The target is a thioesterase from Streptomyces: MTFFTFECPIRWSDMDANGHVNNAVYARYLEETRVNMFADLVPSDPQERLRQNFVVSEQTMKFLQPLVYRTEPVAIVARVTGMKAVSFSLECEIQDDQATYLKASTLMAAYDSTQGRVRRLTAAERDSLSRFTECRDSLAA

The starting binder is a nanobody, numbered sequentially rather than by an antibody scheme: QVQLQESGGGLVQAGGSLRLSCAASGSSFSRYVIGWYRQAPGKQREFVAISLVNTTYYAGSVKGRFTISRDNAKNTVYLQMNSLEPEDTAVYYCNVNRGRNQYWGQGTQVTVSA

In silico complex, binder last:
Amino acid sequence: MTFFTFECPIRWSDMDANGHVNNAVYARYLEETRVNMFADLVPSDPQERLRQNFVVSEQTMKFLQPLVYRTEPVAIVARVTGMKAVSFSLECEIQDDQATYLKASTLMAAYDSTQGRVRRLTAAERDSLSRFTECRDSLAA
Amino acid sequence: QVQLQESGGGLVQAGGSLRLSCAASGSSFSRYVIGWYRQAPGKQREFVAISLVNTTYYAGSVKGRFTISRDNAKNTVYLQMNSLEPEDTAVYYCNVNRGRNQYWGQGTQVTVSA
């Protein structure tokens, strides 16, 4: 079982009138995590980026403790929990040494934006994602 | 760059205890995902225990017997192994994840005799 880790800054403007990070902002933190996790898969050609896109198909968030602005980043840890021909699942936790603030499950679909349809994961995408899976695939060292 | 050195392995009777240590050089552990893995002869490497920043996970076969802990001041992670069984015989590896990078130790042998 191998995790991707991301140090996510909290912005003062992420706070809402209740004095906590707004629930909708957590989706942005999760997106920032995915962008960094998959940075090696972004094609240099902008047209190819549109053909090799990913979209969120489903996302579930469990809010465990309120997160408040501070200057220290929060840690986000992510792992791949399932992989199919056209999709994969992520599990994420947002935490620091004090608490776990959020747990999330995200279903990602491989997507061709130029054709507006779901596509198969490439071999390179499968290889990159397998580095963060729970099982035998992470032990290919 | 992180270099990892495991220690504390050895021969022990069933029911006994060992404490494994993994010392890091080069970088601080404080915000890293740290884990213990093991590989028995002829088997695939499997996770044993993983410490996230605030959360721990254990393989079902070791839950309640093994405890992962860390000392960030010493850049060291531990695996306390109690109630050892012959099935726990394996090479135990320390692993550290940072971002997309993984670092592995060389392993330490644990042998549990009946």
């Amino acid at each position: 079982m191998t995790f991707f880790t991301f140090e996510c800054p909290i912005r003062w403007s992420d706070m809402d009138a209740n004095g906590h990070v707004n629930n909708a902002v957590y989706a942005r933190y999760l997106e920032e995590t995915r962008v960094n996790m998959f940075a090696d898969l972004v094609p240099s050609d902008p047209q190819e980026r549109l053909r090799q896109n990913f979209v969120v198909s489903e996302q579930t968030m469990k809010f465990l403790q309120p997160l408040v602005y501070r200057t220290e980043p929060v840690a986000i840890v992510a792992r791949v929990t399932g992989m199919k021909a056209v999709s994969f699942s992520l599990e994420c936790e947002i935490q620091d040494d004090q608490a776990t603030y959020l747990k999330a499950s995200t279903l990602m679909a491989a997507y061709d934006s130029t054709q507006g349809r779901v596509r198969r994961l490439t071999a390179a995408e499968r290889d990159s994602l397998s580095r963060f899976t729970e099982c035998r695939d992470s032990l290919a060292a | 760059q992180v270099q990892l050195q495991e220690s504390g392995g050895g021969l022990v009777q069933a029911g006994g205890s060992l404490r494994l240590s993994c010392a890091a050089s080069g970088s601080s552990f404080s915000r890293y995902v740290i884990g213990w893995y093991r590989q028995a002869p002829g088997k695939q490497r499997e996770f044993v225990a993983i410490s996230l920043v605030n959360t721990t996970y254990y393989a079902g076969s070791v839950k309640g017997r093994f405890t992962i802990s860390r000392d960030n001041a010493k850049n060291t992670v531990y695996l306390q192994m109690n109630s050892l069984e012959p099935e726990d015989t394996a090479v135990y590896y320390c692993n550290v994840n940072r971002g997309r990078n993984q670092y592995w130790g060389q392993g330490t042998q644990v042998t549990v005799s009946a």

All structures and binding changes here are computed predictions, not measurements.

The binder's Gly99, in CDR3, hydrogen-bonds through its backbone to target Thr5. How would p.Gly99Met change the binder's engagement with the target?

It is predicted to weaken engagement. Met99 cannot be placed reliably, so there are no contacts to explain the loss, though the loop may need glycine's small size or flexibility. The starting design remains the parent.

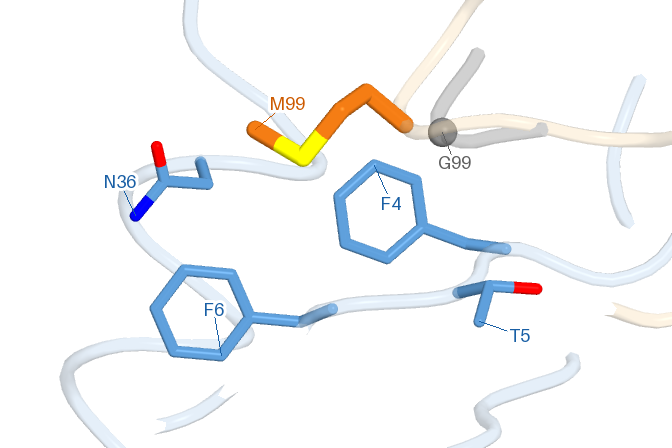
The p.Gly99Met site, with the old residue gray, the new one orange, and target Phe4, Thr5, Phe6 and Asn36 blue. These views use one predicted model apiece and draw its polar contacts as dashes; some don't hold up in repeat predictions, and the text doesn't count them.

In CDR1, Arg31 lies against target Glu7 and Ala75, forms a salt bridge with Glu7 and hydrogen-bonds to the Pro73 backbone. Does the p.Arg31Tyr mutant still hold onto the target as well as before?

Yes, and it is predicted to hold on even better, so it becomes the parent. Tyr31 keeps the packing and hydrogen bond and also rests on Pro73, while the binder's Arg98 takes over the salt bridge. The benefit could come from removing arginine as much as from adding a ring.

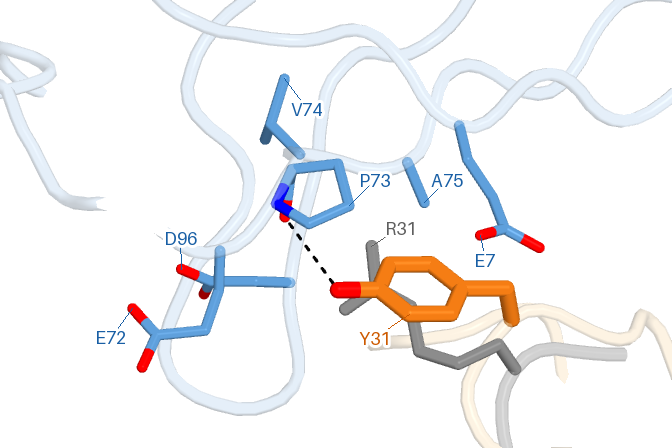
The p.Arg31Tyr mutation beside target Glu7, Pro73 and Ala75.

The binder's Arg98 now pairs with target Glu7, and its Gly99 backbone bonds to target Thr5. Is the p.Arg98Lys/p.Gly99Asp mutant going to bind the target worse?

Yes, worse in the prediction, and the parent stays. Lys98 keeps the salt bridge and Asp99 the backbone bonds, although the binder's Asn54 loses a bond to target Asp97. Giving up glycine or adding negative charge near Glu7 may be costly, but the two mutations' effects cannot be separated.

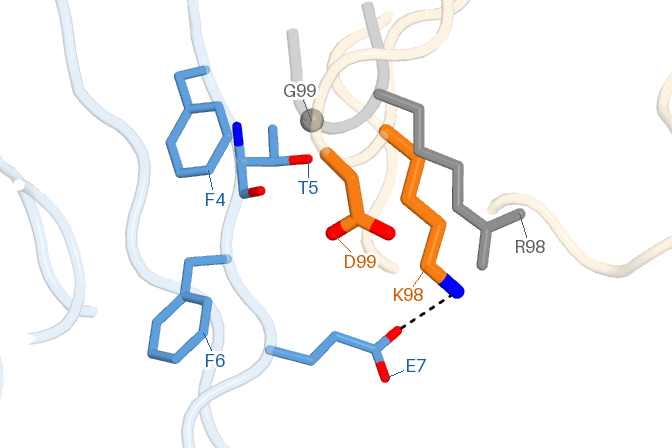
The p.Arg98Lys/p.Gly99Asp pair with target Phe4, Thr5, Phe6 and Glu7.

Asn97 in CDR3 only grazes target Thr2, Phe3 and Thr5. Is p.Asn97Gln likely to make the binder stickier toward the target?

Yes, it is expected to be stickier, and the mutation is kept. Gln97 hydrogen-bonds to the backbones of target Met1 and Phe3 and leans on Thr2. One extra methylene probably brings the amide within reach of the target's N-terminal segment. The binder's Asn54 also gains a hydrogen bond to target Thr100.

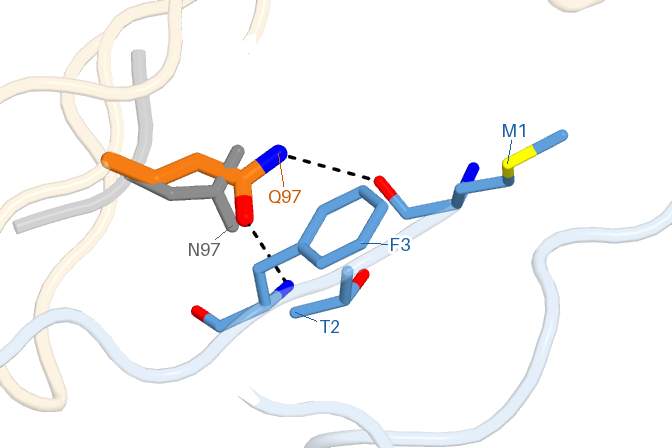
The p.Asn97Gln mutation next to target Met1, Thr2 and Phe3.

Val53 in CDR2 touches target Ala75, Gln95 and Asp96, and its backbone bonds to Gln95. Does p.Val53Tyr make this binder stickier to the target?

Yes, it is modelled as stickier and becomes the parent. Tyr53 retains those contacts and reaches target Val77, suggesting that a ring covers this strand surface better than valine. Its neighbours adjust: the binder's Leu52 gains contact with target Gln95, while the binder's Tyr31 and Val33 give up some packing.

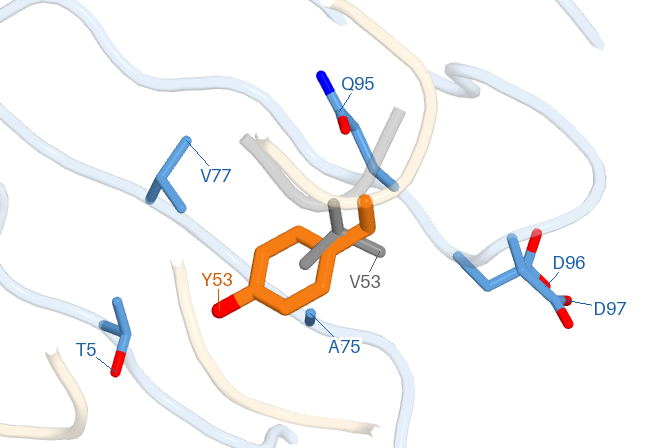
The p.Val53Tyr mutation with target Ala75, Val77, Gln95 and Asp96.

Next door in CDR2, Leu52 sits against target Phe3 and Gln95. What's the likely effect of p.Leu52Tyr?

A large loss in predicted binding, so leucine stays. Tyr52 adds contact with target Val77 and a hydrogen bond to Glu93, but the binder's Tyr53 and Tyr57 lose their bonds to target Gln95 and Glu93, respectively. The bulky ring seems to make its contacts at the expense of the surrounding loop.

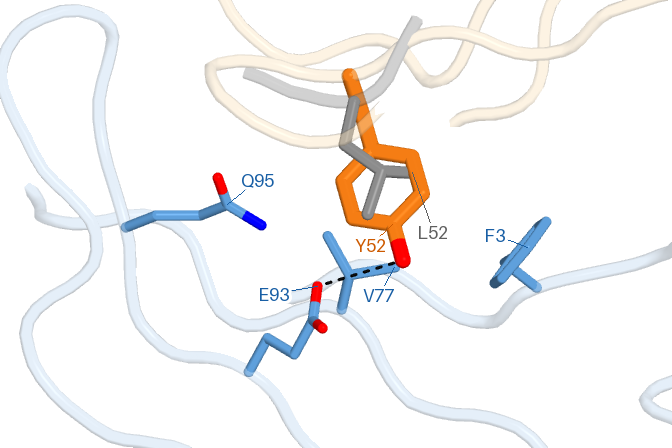
The p.Leu52Tyr mutation among target Phe3, Val77, Glu93 and Gln95.

Back in CDR3, Arg98 forms a salt bridge with target Glu7. Does the p.Arg98Gln mutant still hold onto the target as well as the parent?

Yes, about as well by prediction, and the parent is retained. Neutral Gln98 merely brushes target Thr5 and Glu7, and the binder's Val33 shifts its contact from target Phe3 to Thr5. The salt bridge apparently adds little, as is common when water competes for the charges.

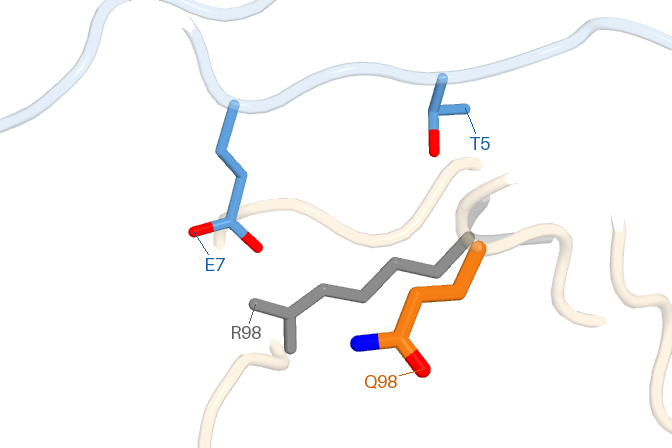
The p.Arg98Gln mutation near target Thr5 and Glu7.

In CDR2, Ile50 contacts target Met1 and Phe3, while Tyr57 touches Met1 and hydrogen-bonds to target Glu93. Is the p.Ile50Val/p.Tyr57Glu mutant going to bind the target worse?

No, it is predicted to bind better, and both mutations are carried forward. Val50 still touches Phe3, and Glu57 forms a salt bridge with target Arg79 despite the nearby negative charges of target Glu93 and Glu134. The binder's Leu52 moves its contact from target Gln95 to Val77, which the binder's Tyr53 releases. The new charge pair is a plausible cause, but neither mutation is tested alone.

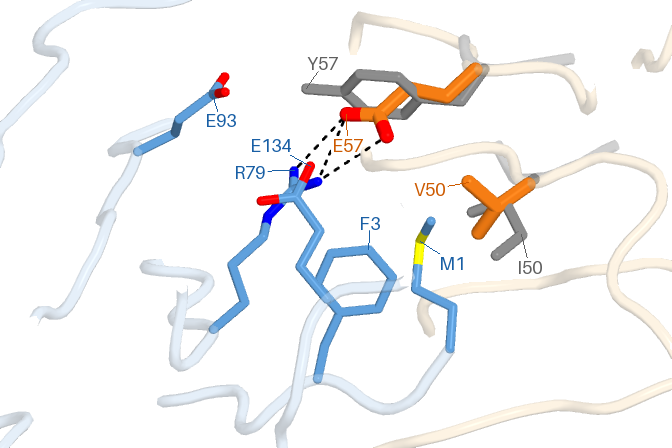
The p.Ile50Val/p.Tyr57Glu pair with target Met1, Phe3, Arg79, Glu93 and Glu134.

Arg100 in CDR3 lies against target Phe4 and Phe132, pairs with Asp40 and bonds to the Met37 backbone, close to the like charge of target Arg131. Is p.Arg100Tyr likely to make the binder stickier?

No, predicted binding is about unchanged, and arginine stays. Tyr100 nestles against target Phe4, Met37, Arg131 and Phe132 and bonds to the Asn36 and Met37 backbones. Aromatic packing and relief from repulsion may roughly repay the lost salt bridge.

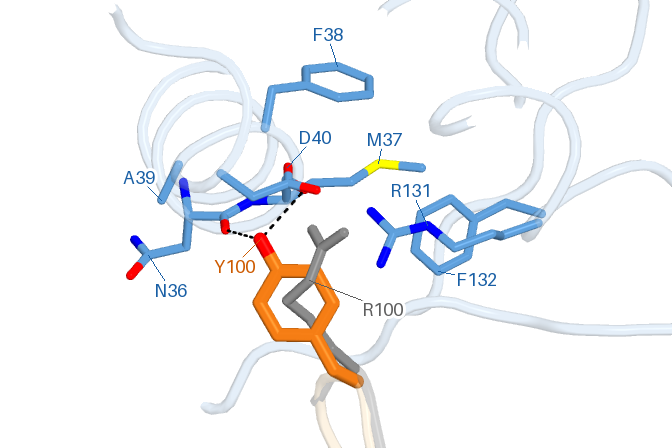
The p.Arg100Tyr mutation with target Asn36, Met37, Asp40, Arg131 and Phe132.

The binder's Leu52 now rests on target Phe3 and Val77. Does p.Leu52Thr make this binder stickier to the target?

No, it is computed to be less sticky and is dropped. Thr52 keeps Phe3 and hydrogen-bonds to target Gln95 but no longer reaches Val77. The binder's Asn54 and Thr55 also lose bonds to target Asp97 and Gln95, respectively. A short polar side chain seems a poor match for this hydrophobic patch.

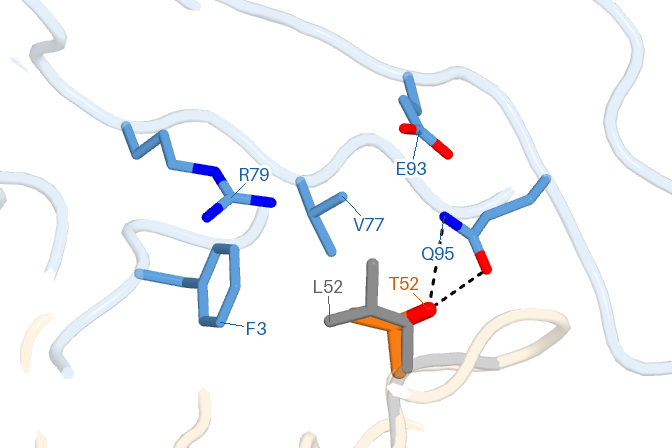
The p.Leu52Thr mutation beside target Phe3, Val77 and Gln95.

Tyr58 in CDR2 makes no lasting contact with the target. What's the likely effect of p.Tyr58Ile?

No real change in predicted binding, so the parent stands. Ile58 is just as detached, which probably explains the tolerance. Elsewhere, the binder's Gln102 loses a hydrogen bond to target Thr2, and its Glu57 is no longer close to target Glu134.

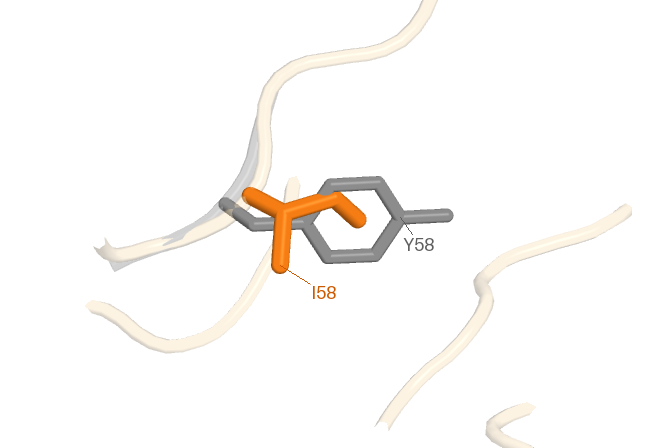
The p.Tyr58Ile mutation, with no target residue near enough to be drawn.

Asn54 in CDR2 touches target Gln95 and Ala99 and makes hydrogen bonds to Gln95, Thr100 and the Asp97 backbone. How would p.Asn54Phe change the binder's engagement with the target?

It greatly weakens predicted engagement and is discarded. Phe54 lies against the target's loop at Asp97, Gln98 and Ala99, but all those hydrogen bonds vanish, as do the bonds from the binder's Tyr53 and Thr55 to Gln95. The small amide probably anchors a polar network that a nonpolar ring cannot sustain.

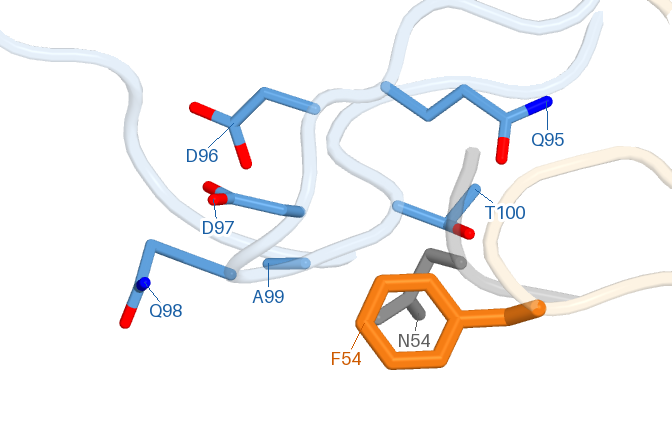
The p.Asn54Phe mutation along target residues Gln95 to Thr100.

Tyr31 in CDR1 contacts target Glu7 and Pro73 and bonds to the Pro73 backbone. Does the p.Tyr31Lys mutant still hold onto the target as well as before?

Yes, about as well in the model, though the parent keeps tyrosine. Lys31 only skims Glu7, so the contacts do not account for the tie. It does suggest that the earlier gain at this position did not depend on the aromatic ring.

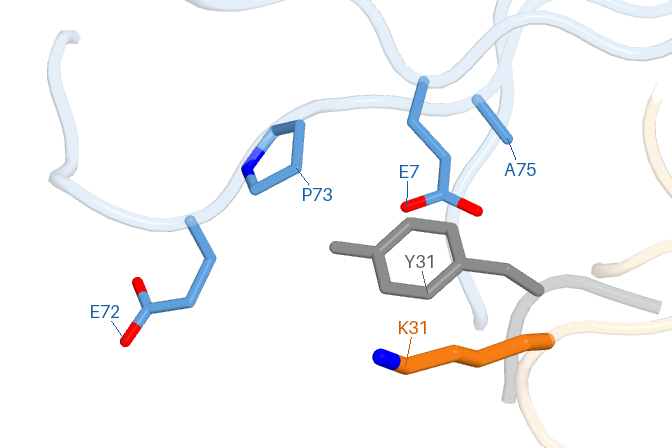
The p.Tyr31Lys mutation near target Glu7, Glu72, Pro73 and Ala75.

The parent's Leu52 spans target Phe3 and Val77. Is the p.Leu52Ser mutant going to bind the target worse?

Yes, far worse by prediction, and it is not kept. Ser52 hydrogen-bonds to target Gln95 but touches neither hydrophobic residue, and the binder's Asn54 and Thr55 lose the same bonds as with threonine. Losing Phe3 as well as Val77 may explain why serine costs more.

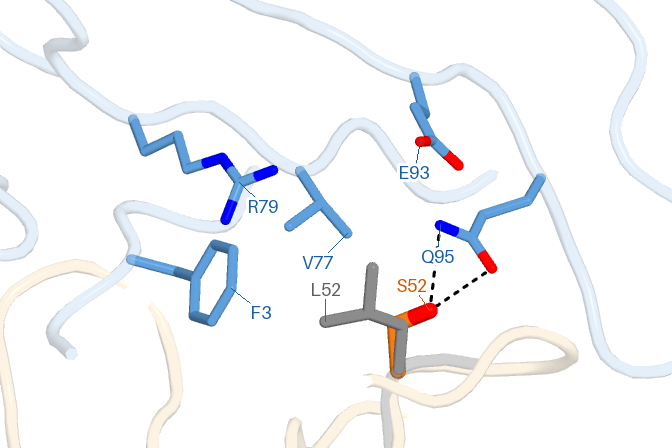
The p.Leu52Ser mutation with target Phe3, Val77 and Gln95.

With the binder's Leu52 on target Phe3 and Val77, and its Gly99 backbone bonded to target Thr5, is p.Leu52Arg/p.Gly99Tyr likely to make it stickier?

No, it is expected to be less sticky, and the parent stays. Arg52 touches Phe3, pairs with target Glu93 and bonds to Gln95, but leaves Val77. Tyr99 keeps the Thr5 bonds, touches target Phe4 and bonds to the Asn36 backbone. However, the binder's Val50 loses Phe3, and its Tyr53 and Asn54 backbones let go of Gln95. Disturbing CDR2 may outweigh the added contacts, though neither mutation can be blamed alone.

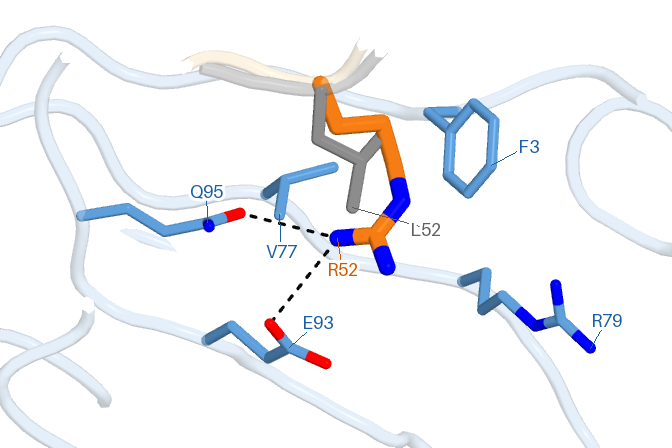
The p.Leu52Arg mutation among target Phe3, Val77, Arg79, Glu93 and Gln95.

Which design comes out best overall?

It carries p.Arg31Tyr/p.Ile50Val/p.Val53Tyr/p.Tyr57Glu/p.Asn97Gln and is predicted to bind far better than the start, with a confidently modelled interface: QVQLQESGGGLVQAGGSLRLSCAASGSSFSYYVIGWYRQAPGKQREFVAVSLYNTTEYAGSVKGRFTISRDNAKNTVYLQMNSLEPEDTAVYYCNVQRGRNQYWGQGTQVTVSA

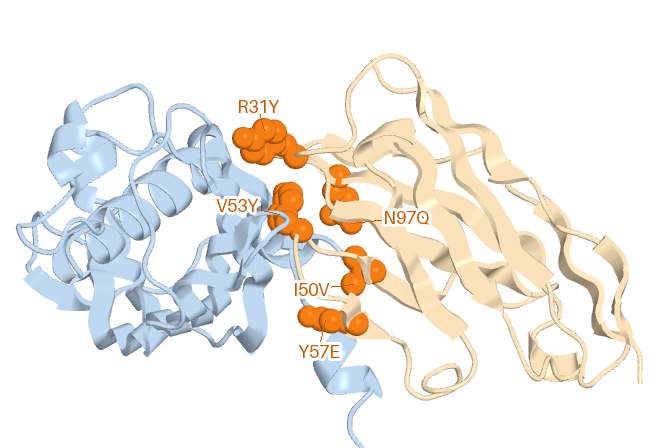
The whole final complex, with the target pale blue, the binder pale orange and the side chains that differ from the start as orange spheres.

What does this target want from a binder?

In CDR2, the predictions favor a medium-sized hydrophobic residue, leucine, at 52 against target Phe3 and Val77, an aromatic ring at 53 over target Ala75, Gln95 and Asp96, and asparagine at 54 for hydrogen bonding. Valine at 50 and glutamate at 57, the latter facing target Arg79, are favored as a pair. In CDR3, they favor glutamine at 97 to reach the target's N-terminal backbone and glycine at 99 beside target Thr5.

Other binder positions allow more choice: tyrosine or lysine at 31, tyrosine or isoleucine at 58, arginine or glutamine at 98, and arginine or tyrosine at 100. The predictions discourage bulky or small polar residues at 52, a nonpolar ring at 54 and replacing Gly99, and they do not reward new contacts that come at the cost of CDR2's existing hydrogen bonds to target Gln95.